# A minibinder against a DUF3224 domain-containing protein

The target was a DUF3224 domain-containing protein from Actinomycetes, possibly a single domain of a longer chain.

Target sequence: MTNTFTMRTWDEKVVSGPEDGPRYAHAHATFTYSGLIEGESACDYLLYYPGEGYTGSPQTAPGFERIEGSVDGRKGSFVIRHDVAYGADGIRGTFTVVEGSGTGELAGLSGTGTIGGVSETVNYTFDHRL

Starting binder, 68 residues: SNKRIARKLKKQIDELAGRMSPEDLAEVLGKLEAFKEAAREQEKGGPSKVSPPMLYFEIMAILEKAAQ

Modelled complex:
């Protein structure tokens, strides 16, 4: 079983600061999950760019993502909190299930995971408890 | 703007083209085209299939390798 997600859409807008300098942007992204997690999600990131364009250190992108589908065959929805970074080695990061966010068969879901990869397909791990 | 970033990336690619393998050059040019398409979609107020910052970092990784 290969645990991956792929991006379907990315919609980014500067919400604070100048377009050509230090700024915060909101990005709304949607993903499709396969493997241990199956389903669709929407994620909202707050991106910090320290100067014009994307140059500088790797971006840190805190975000919250709502996933709707199943975990290990159990149906429902849940929210994860991301702590990810972009860099030369691609995307890397961790996530944690927001306590109390699980619905349906996922009520009481907890856990943590990692993500990593380059290009449009990202690998993940998920160590969960119900 | 992402249009200005794309022009700067193209200049860097052209400057380093002779130091890249044919495979790396094809890859970075393909990623630049995806970046430009994403910029056009965002100017129209719509979402894109790719993340411009993610593409930027992937292009820069190839360019940094070529520059070493």
């Amino acid at each position: 079983m290969t645990n991956t997600f792929t991006m379907r859409t990315w919609d980014e807008k500067v919400v604070s600061g100048p377009e050509d300098g230090p700024r915060y942007a909101h990005a709304h992204a949607t993903f499709t999950y396969s493997g241990l997690i199956e389903g669709e999600s929407a994620c909202d990131y707050l991106l910090y760019y320290p100067g014009e364009g994307y140059t500088g250190s790797p971006q840190t992108a805190p975000g919250f993502e709502r996933i709707e589908g199943s975990v290990d065959g159990r149906k429902g929805s849940f929210v994860i909190r991301h702590d990810v970074a972009y860099g030369a080695d691609g995307i890397r990061g961790t996530f944690t299930v927001v306590e109390g966010s699980g619905t349906g068969e996922l009520a009481g879901l907890s856990g943590t995971g990692t993500i990593g990869g380059v290009s449009e397909t990202v690998n993940y791990t998920f160590d969960h408890r119900l | 703007s992402n249009k200005r970033i794309a022009r700067k990336l193209k200049k860097q690619i052209d400057e380093l083209a002779g130091r890249m393998s044919p495979e790396d050059l094809a890859e970075v040019l393909g990623k630049l085209e995806a970046f430009k398409e994403a910029a056009r979609e965002q100017e129209k107020g719509g979402p894109s299939k790719v993340s411009p910052p993610m593409l930027y970092f992937e292009i820069m990784a190839i360019l940094e390798k070529a520059a070493q």

The site combined strand residues, including the target's Met7, Trp10 and Tyr86, with loops bearing Tyr54, Ala88 and Val118. All structures were modeled, so every effect on binding is a prediction rather than a measurement. Each candidate carried substitutions in the binder and was compared with its parent, the best design up to then.

## I5V/E58Q

Ile5, in the binder's first helix, packed on target Gly53 and Tyr54; Glu58, in the third, hydrogen-bonded to the backbone of target Ser119. The substitutions were predicted to be neutral for affinity, and the parent stayed. Valine still reached Tyr54, while glutamine only grazed target Val118, suggesting that the lost contacts were dispensable here.

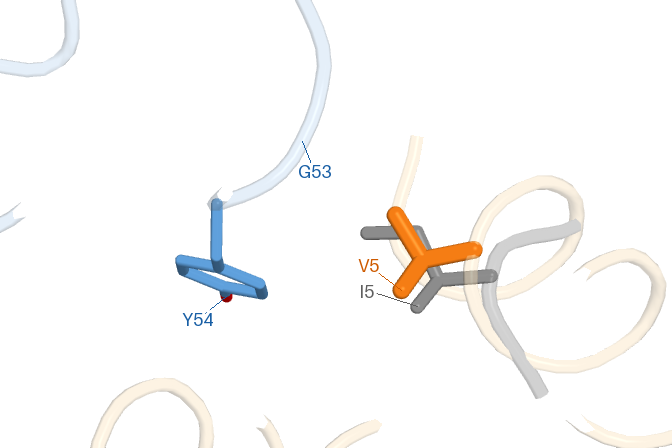
I5V beside target Gly53 and Tyr54, with the old side chain gray, the new one orange and target residues blue. Throughout, dashed lines are the polar contacts of just the one model drawn; a bond that most other predictions lack is treated as absent in the text.

## Q42K/F57P

Gln42, in the second helix, skimmed target Trp10 through Glu12; Phe57, in the third, lay against target Gln59, Tyr86 and Gly87. Scoring suggested better binding, and this candidate became the parent. Lysine hydrogen-bonded to the Glu12 backbone, and proline retained Tyr86 and Gly87. Binder Pro53 gained target Tyr86, and Glu58 gained target Gly90. The compact proline may have let the helix settle closer, although neither substitution was tested alone.

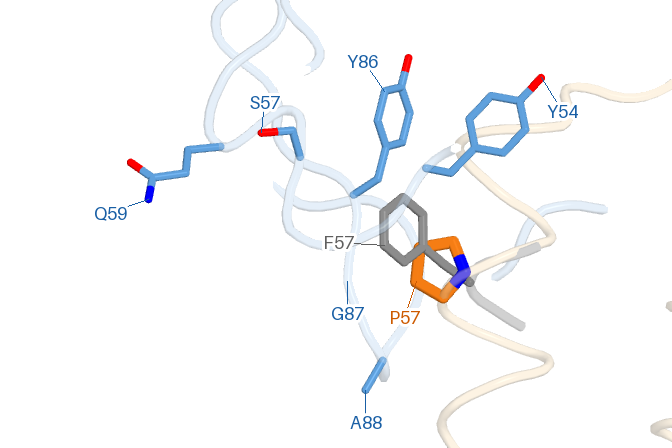
F57P near target Gln59, Tyr86 and Gly87.

## L55E/E58G

In the third helix, Leu55 brushed target Ser119, while Glu58 hydrogen-bonded to it and packed on target Gly90 and Val118. Predicted binding came out far weaker than the parent's. Glu55 found no steady partner, and Gly58 merely grazed target Ala88. Glycine probably cost both contacts and helix stability.

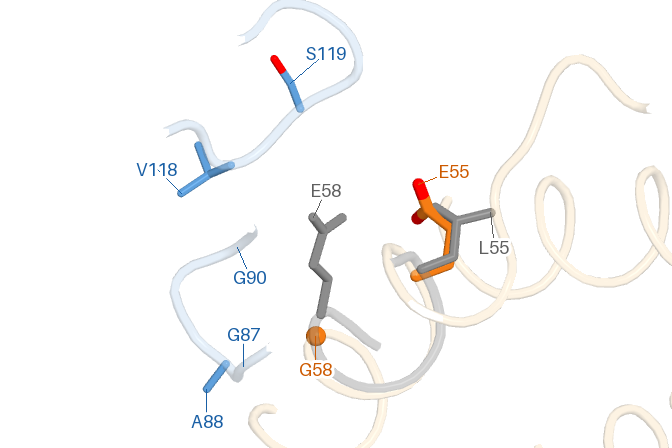
L55E/E58G near target Gly90, Val118 and Ser119.

## P47L/V50I

In the binder's loop, Pro47 lightly touched target Thr9 through Asp11, and Val50 skimmed target Met7 and Trp10. The substitutions reduced predicted affinity. Leucine packed on Thr9 and Asp11, while isoleucine remained peripheral, so the contacts did not explain the decline.

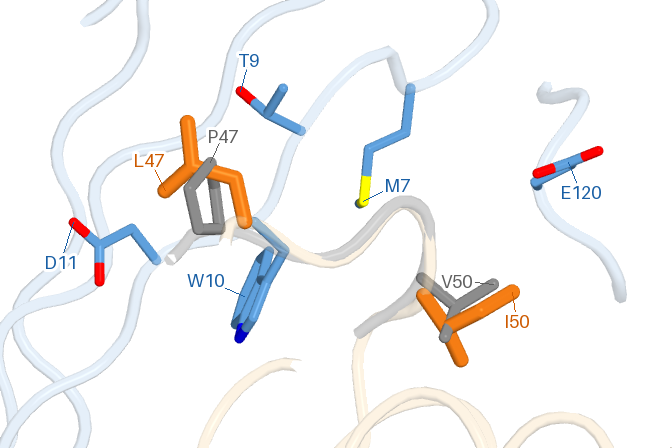
P47L/V50I alongside target Met7, Thr9, Trp10 and Asp11.

## K49F/L55Q

Lys49, in the loop, had only glancing contact with target Met7 and Arg8, as Leu55 had with target Ser119. Scoring pointed to much poorer binding. No reliable arrangement of the complex emerged. Leucine was now twice replaced by a polar residue in a much weaker candidate, hinting at a role in the binder's own fold.

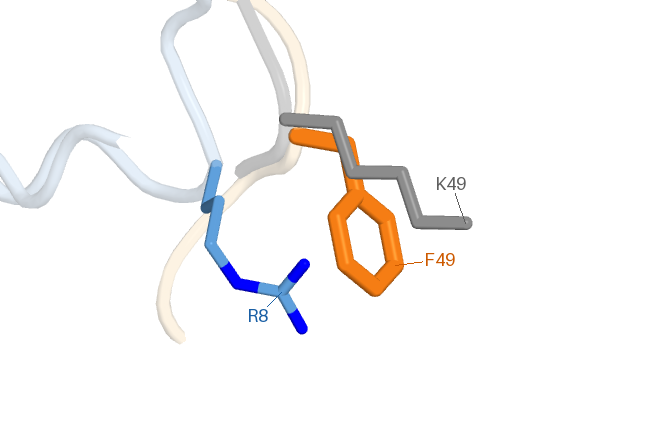
K49F near target Arg8.

## F35V/E58W

Phe35, in the second helix, packed on target Tyr54, and Glu58 engaged target Gly90, Val118 and Ser119. Computed binding came out far below the parent's. The model could not place the binder with confidence. Losing the aromatic contact, crowding the loop with tryptophan, or both could have been responsible.

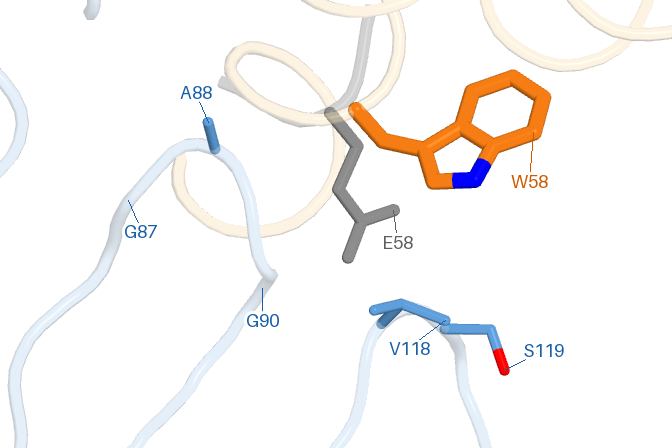
E58W near target Gly90, Val118 and Ser119.

## P47Q/S48M

Pro47 lay loosely by target Thr9, and its loop neighbor Ser48 formed a backbone-to-backbone hydrogen bond with target Trp10. The substitutions left predicted affinity about unchanged, and the parent stayed. Glutamine packed on Thr9; methionine kept the bond and leaned on Trp10. A main-chain bond plausibly tolerated the different side chain.

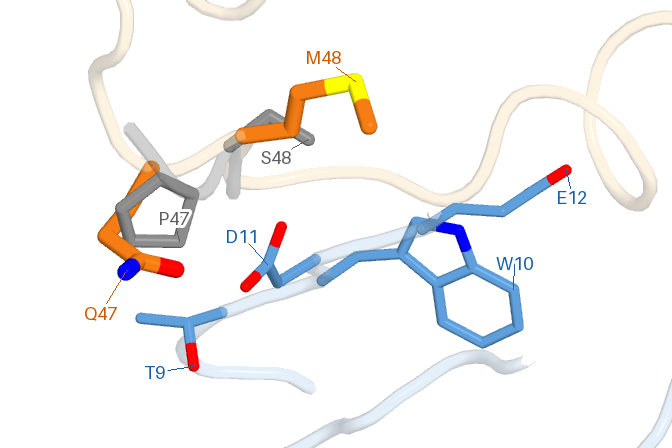
P47Q/S48M beside target Thr9 and Trp10.

## F35L/E58A

This candidate again replaced Phe35, against target Tyr54, and Glu58, against target Val118 and Ser119. Scoring indicated much poorer binding. The binder's position was again uncertain. Alanine could hardly have caused crowding, so lost contacts seemed likelier, though at which position remained unresolved.

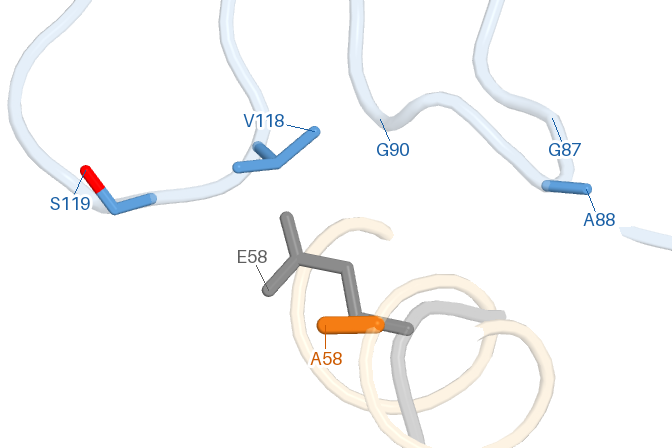
E58A near target Gly90, Val118 and Ser119.

## M54F/E58Q

Met54, in the binder's third helix, packed on target Tyr86, Ile91 and Ser119, while Glu58 hydrogen-bonded to Ser119. Predicted binding came out stronger, making this the new parent. Phenylalanine kept Tyr86 and Ile91 and added target Met7 and Trp10; glutamine lost the hydrogen bonds but kept target Gly90. The ring probably filled this hydrophobic patch better, although its contribution was not isolated.

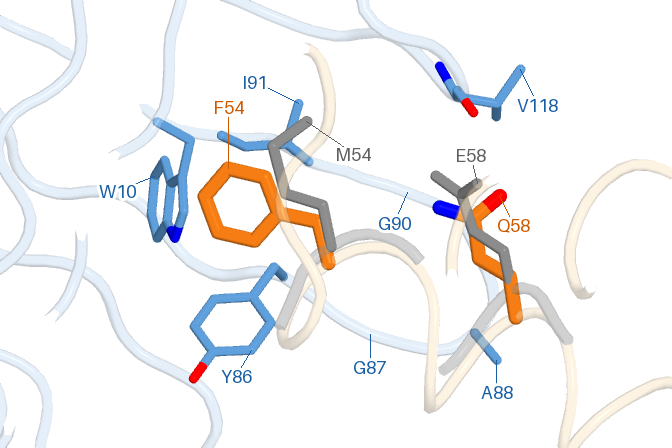
M54F/E58Q among target Trp10, Tyr86, Gly90 and Ile91.

## R4A/P47S

Arg4, in the first helix, formed a salt bridge with target Glu52, and Pro47 rested on target Thr9 and Asp11. The substitutions were computed to be neutral, so the parent was retained. Alanine made no lasting contact, and serine kept only Asp11. The salt bridge apparently added little, as is common when water competes for charged groups.

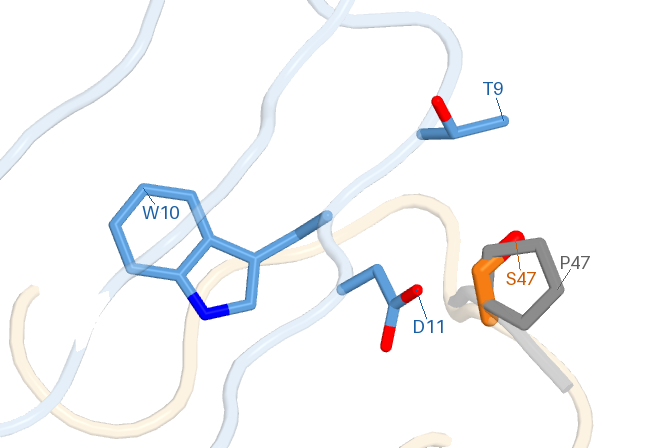
P47S beside target Thr9 and Asp11.

## P47H/S51F

Pro47 contacted target Thr9 and Asp11, while Ser51, also in the loop, nestled against target Met7 and Trp10. Scoring suggested far poorer binding. Histidine kept only Asp11, and Phe51 only Trp10. Binder Phe54 left target Trp10 and Tyr86 for Gly90 and Ser119, perhaps displaced by the new ring.

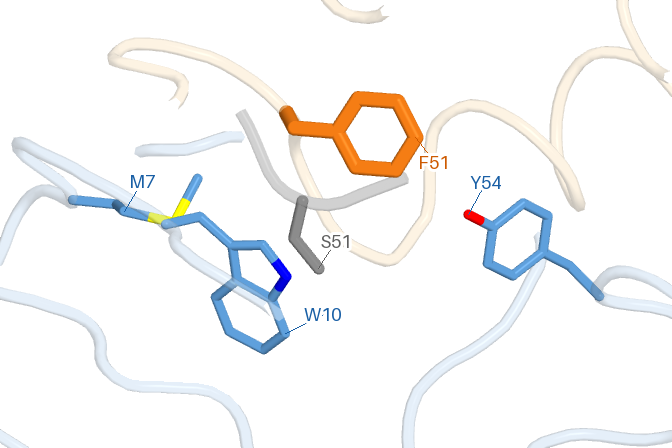
S51F near target Met7 and Trp10.

## N2P/S51N

Asn2, in the first helix, packed on and hydrogen-bonded to target Tyr54; Ser51 sat against target Met7 and Trp10. Modeled binding came out much weaker than the parent's. Proline lost the hydrogen bond, and Asn51 lost Met7. Binder Phe54 again slipped off Trp10, suggesting that position 51 had little spare room.

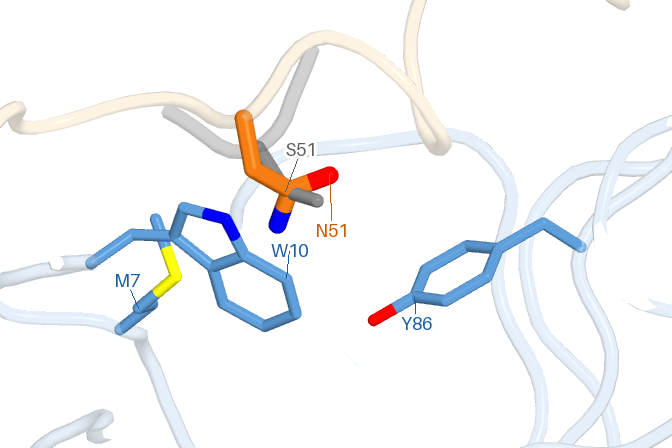
S51N near target Met7, Trp10 and Tyr86.

## S48D/P53V

Ser48 bonded to the backbone of target Trp10, and Pro53, early in the third helix, lay among target Trp10, Tyr49, Tyr54 and Tyr86. The substitutions sharply reduced predicted affinity. Both replacements kept those contacts, leaving the cause unclear. Proline's rigidity may have mattered, or aspartate may have been repelled by target Asp11 and Glu12.

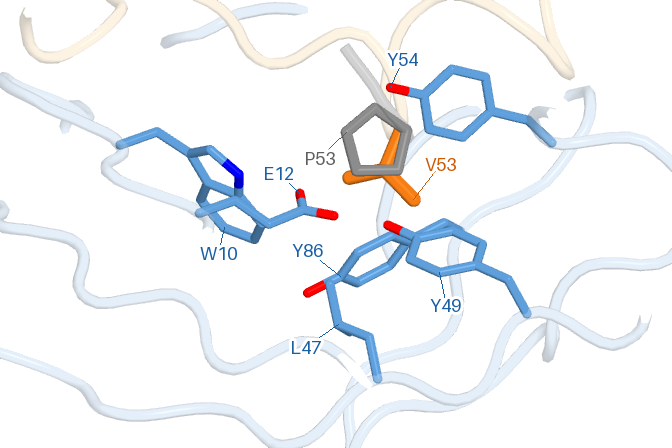
P53V among target Trp10, Tyr49, Tyr54 and Tyr86.

## K42Q/V50S

Lys42 hydrogen-bonded to the backbone of target Glu12, and Val50 skimmed target Met7 and Trp10. Scoring suggested better binding, and the candidate became the parent. The restored glutamine gave up the bond, serine stayed peripheral, and binder Pro57 gained target Ser57. These contacts explained little, though a small polar residue may have suited the loop.

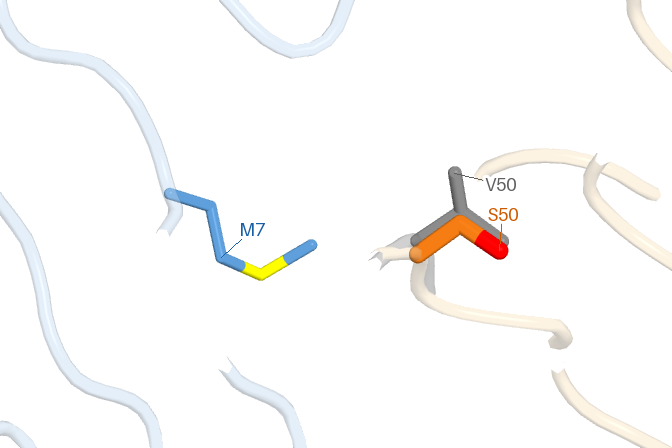
V50S near target Met7.

## K49E/A61W

Lys49 grazed target Met7 and Arg8, while Ala61, in the binder's third helix, packed on target Ala88. Predicted binding came out far weaker than the parent's. Glutamate had no stable contact, tryptophan spanned target Gly87 and Ala88, and the binder docked differently. The large ring may not have fitted the original arrangement.

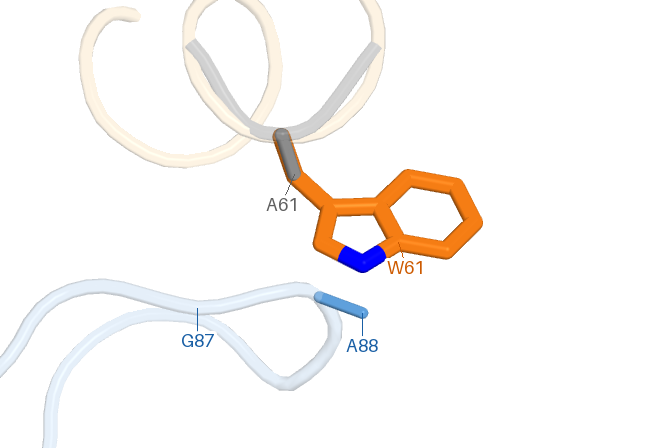
A61W beside target Gly87 and Ala88.

## N2V/F54V

Asn2 hydrogen-bonded to target Tyr54, and binder Phe54 packed on target Trp10, Ala61, Tyr86 and Ile91. The substitutions greatly reduced predicted affinity. Val2 lost the hydrogen bond, and Val54 reached only Tyr86. An underfilled hydrophobic patch was a likely cause, though the two losses could not be separated.

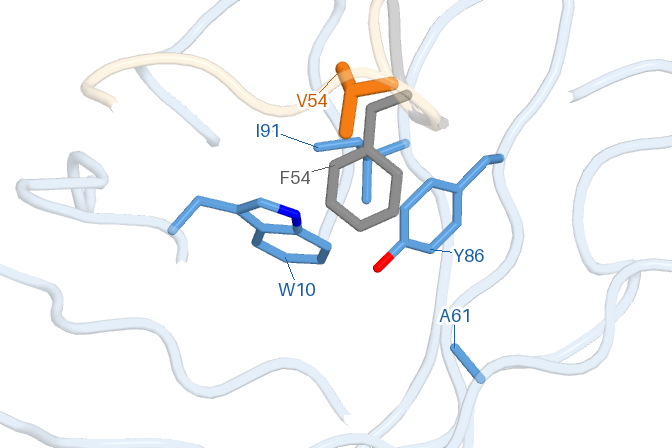
F54V among target Trp10, Ala61, Tyr86 and Ile91.

## The resulting design

The best design came from the K42Q/V50S candidate and differed from the start by V50S/M54F/F57P/E58Q. It was predicted to bind far better than the starting binder, with a confidently modeled interface.

Final sequence: SNKRIARKLKKQIDELAGRMSPEDLAEVLGKLEAFKEAAREQEKGGPSKSSPPFLYPQIMAILEKAAQ

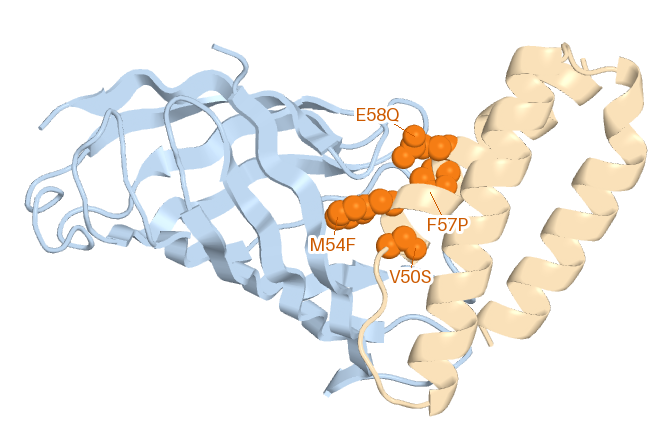
The final complex, with the target pale blue, the binder pale orange and side chains that differ from the start as orange spheres.

## What the target wanted

Because substitutions came in pairs, these preferences remain inferences. The predictions favored an aromatic ring at binder position 54, against target Trp10, Tyr86 and Ile91, flanked by prolines at 53 and 57. They favored small residues at 51 and 61, glutamine or glutamate at 58, and keeping Asn2 and Phe35 against target Tyr54. Position 48 held target Trp10 through its backbone and accepted serine or methionine, while serine suited position 50. The Arg4 salt bridge and Lys42 hydrogen bond appeared dispensable.

The predictions argued against bulk at 51 or 61, smaller aliphatic residues at 35 or 54, polar residues at 55 and, more tentatively, aspartate at 48 or replacing Lys49.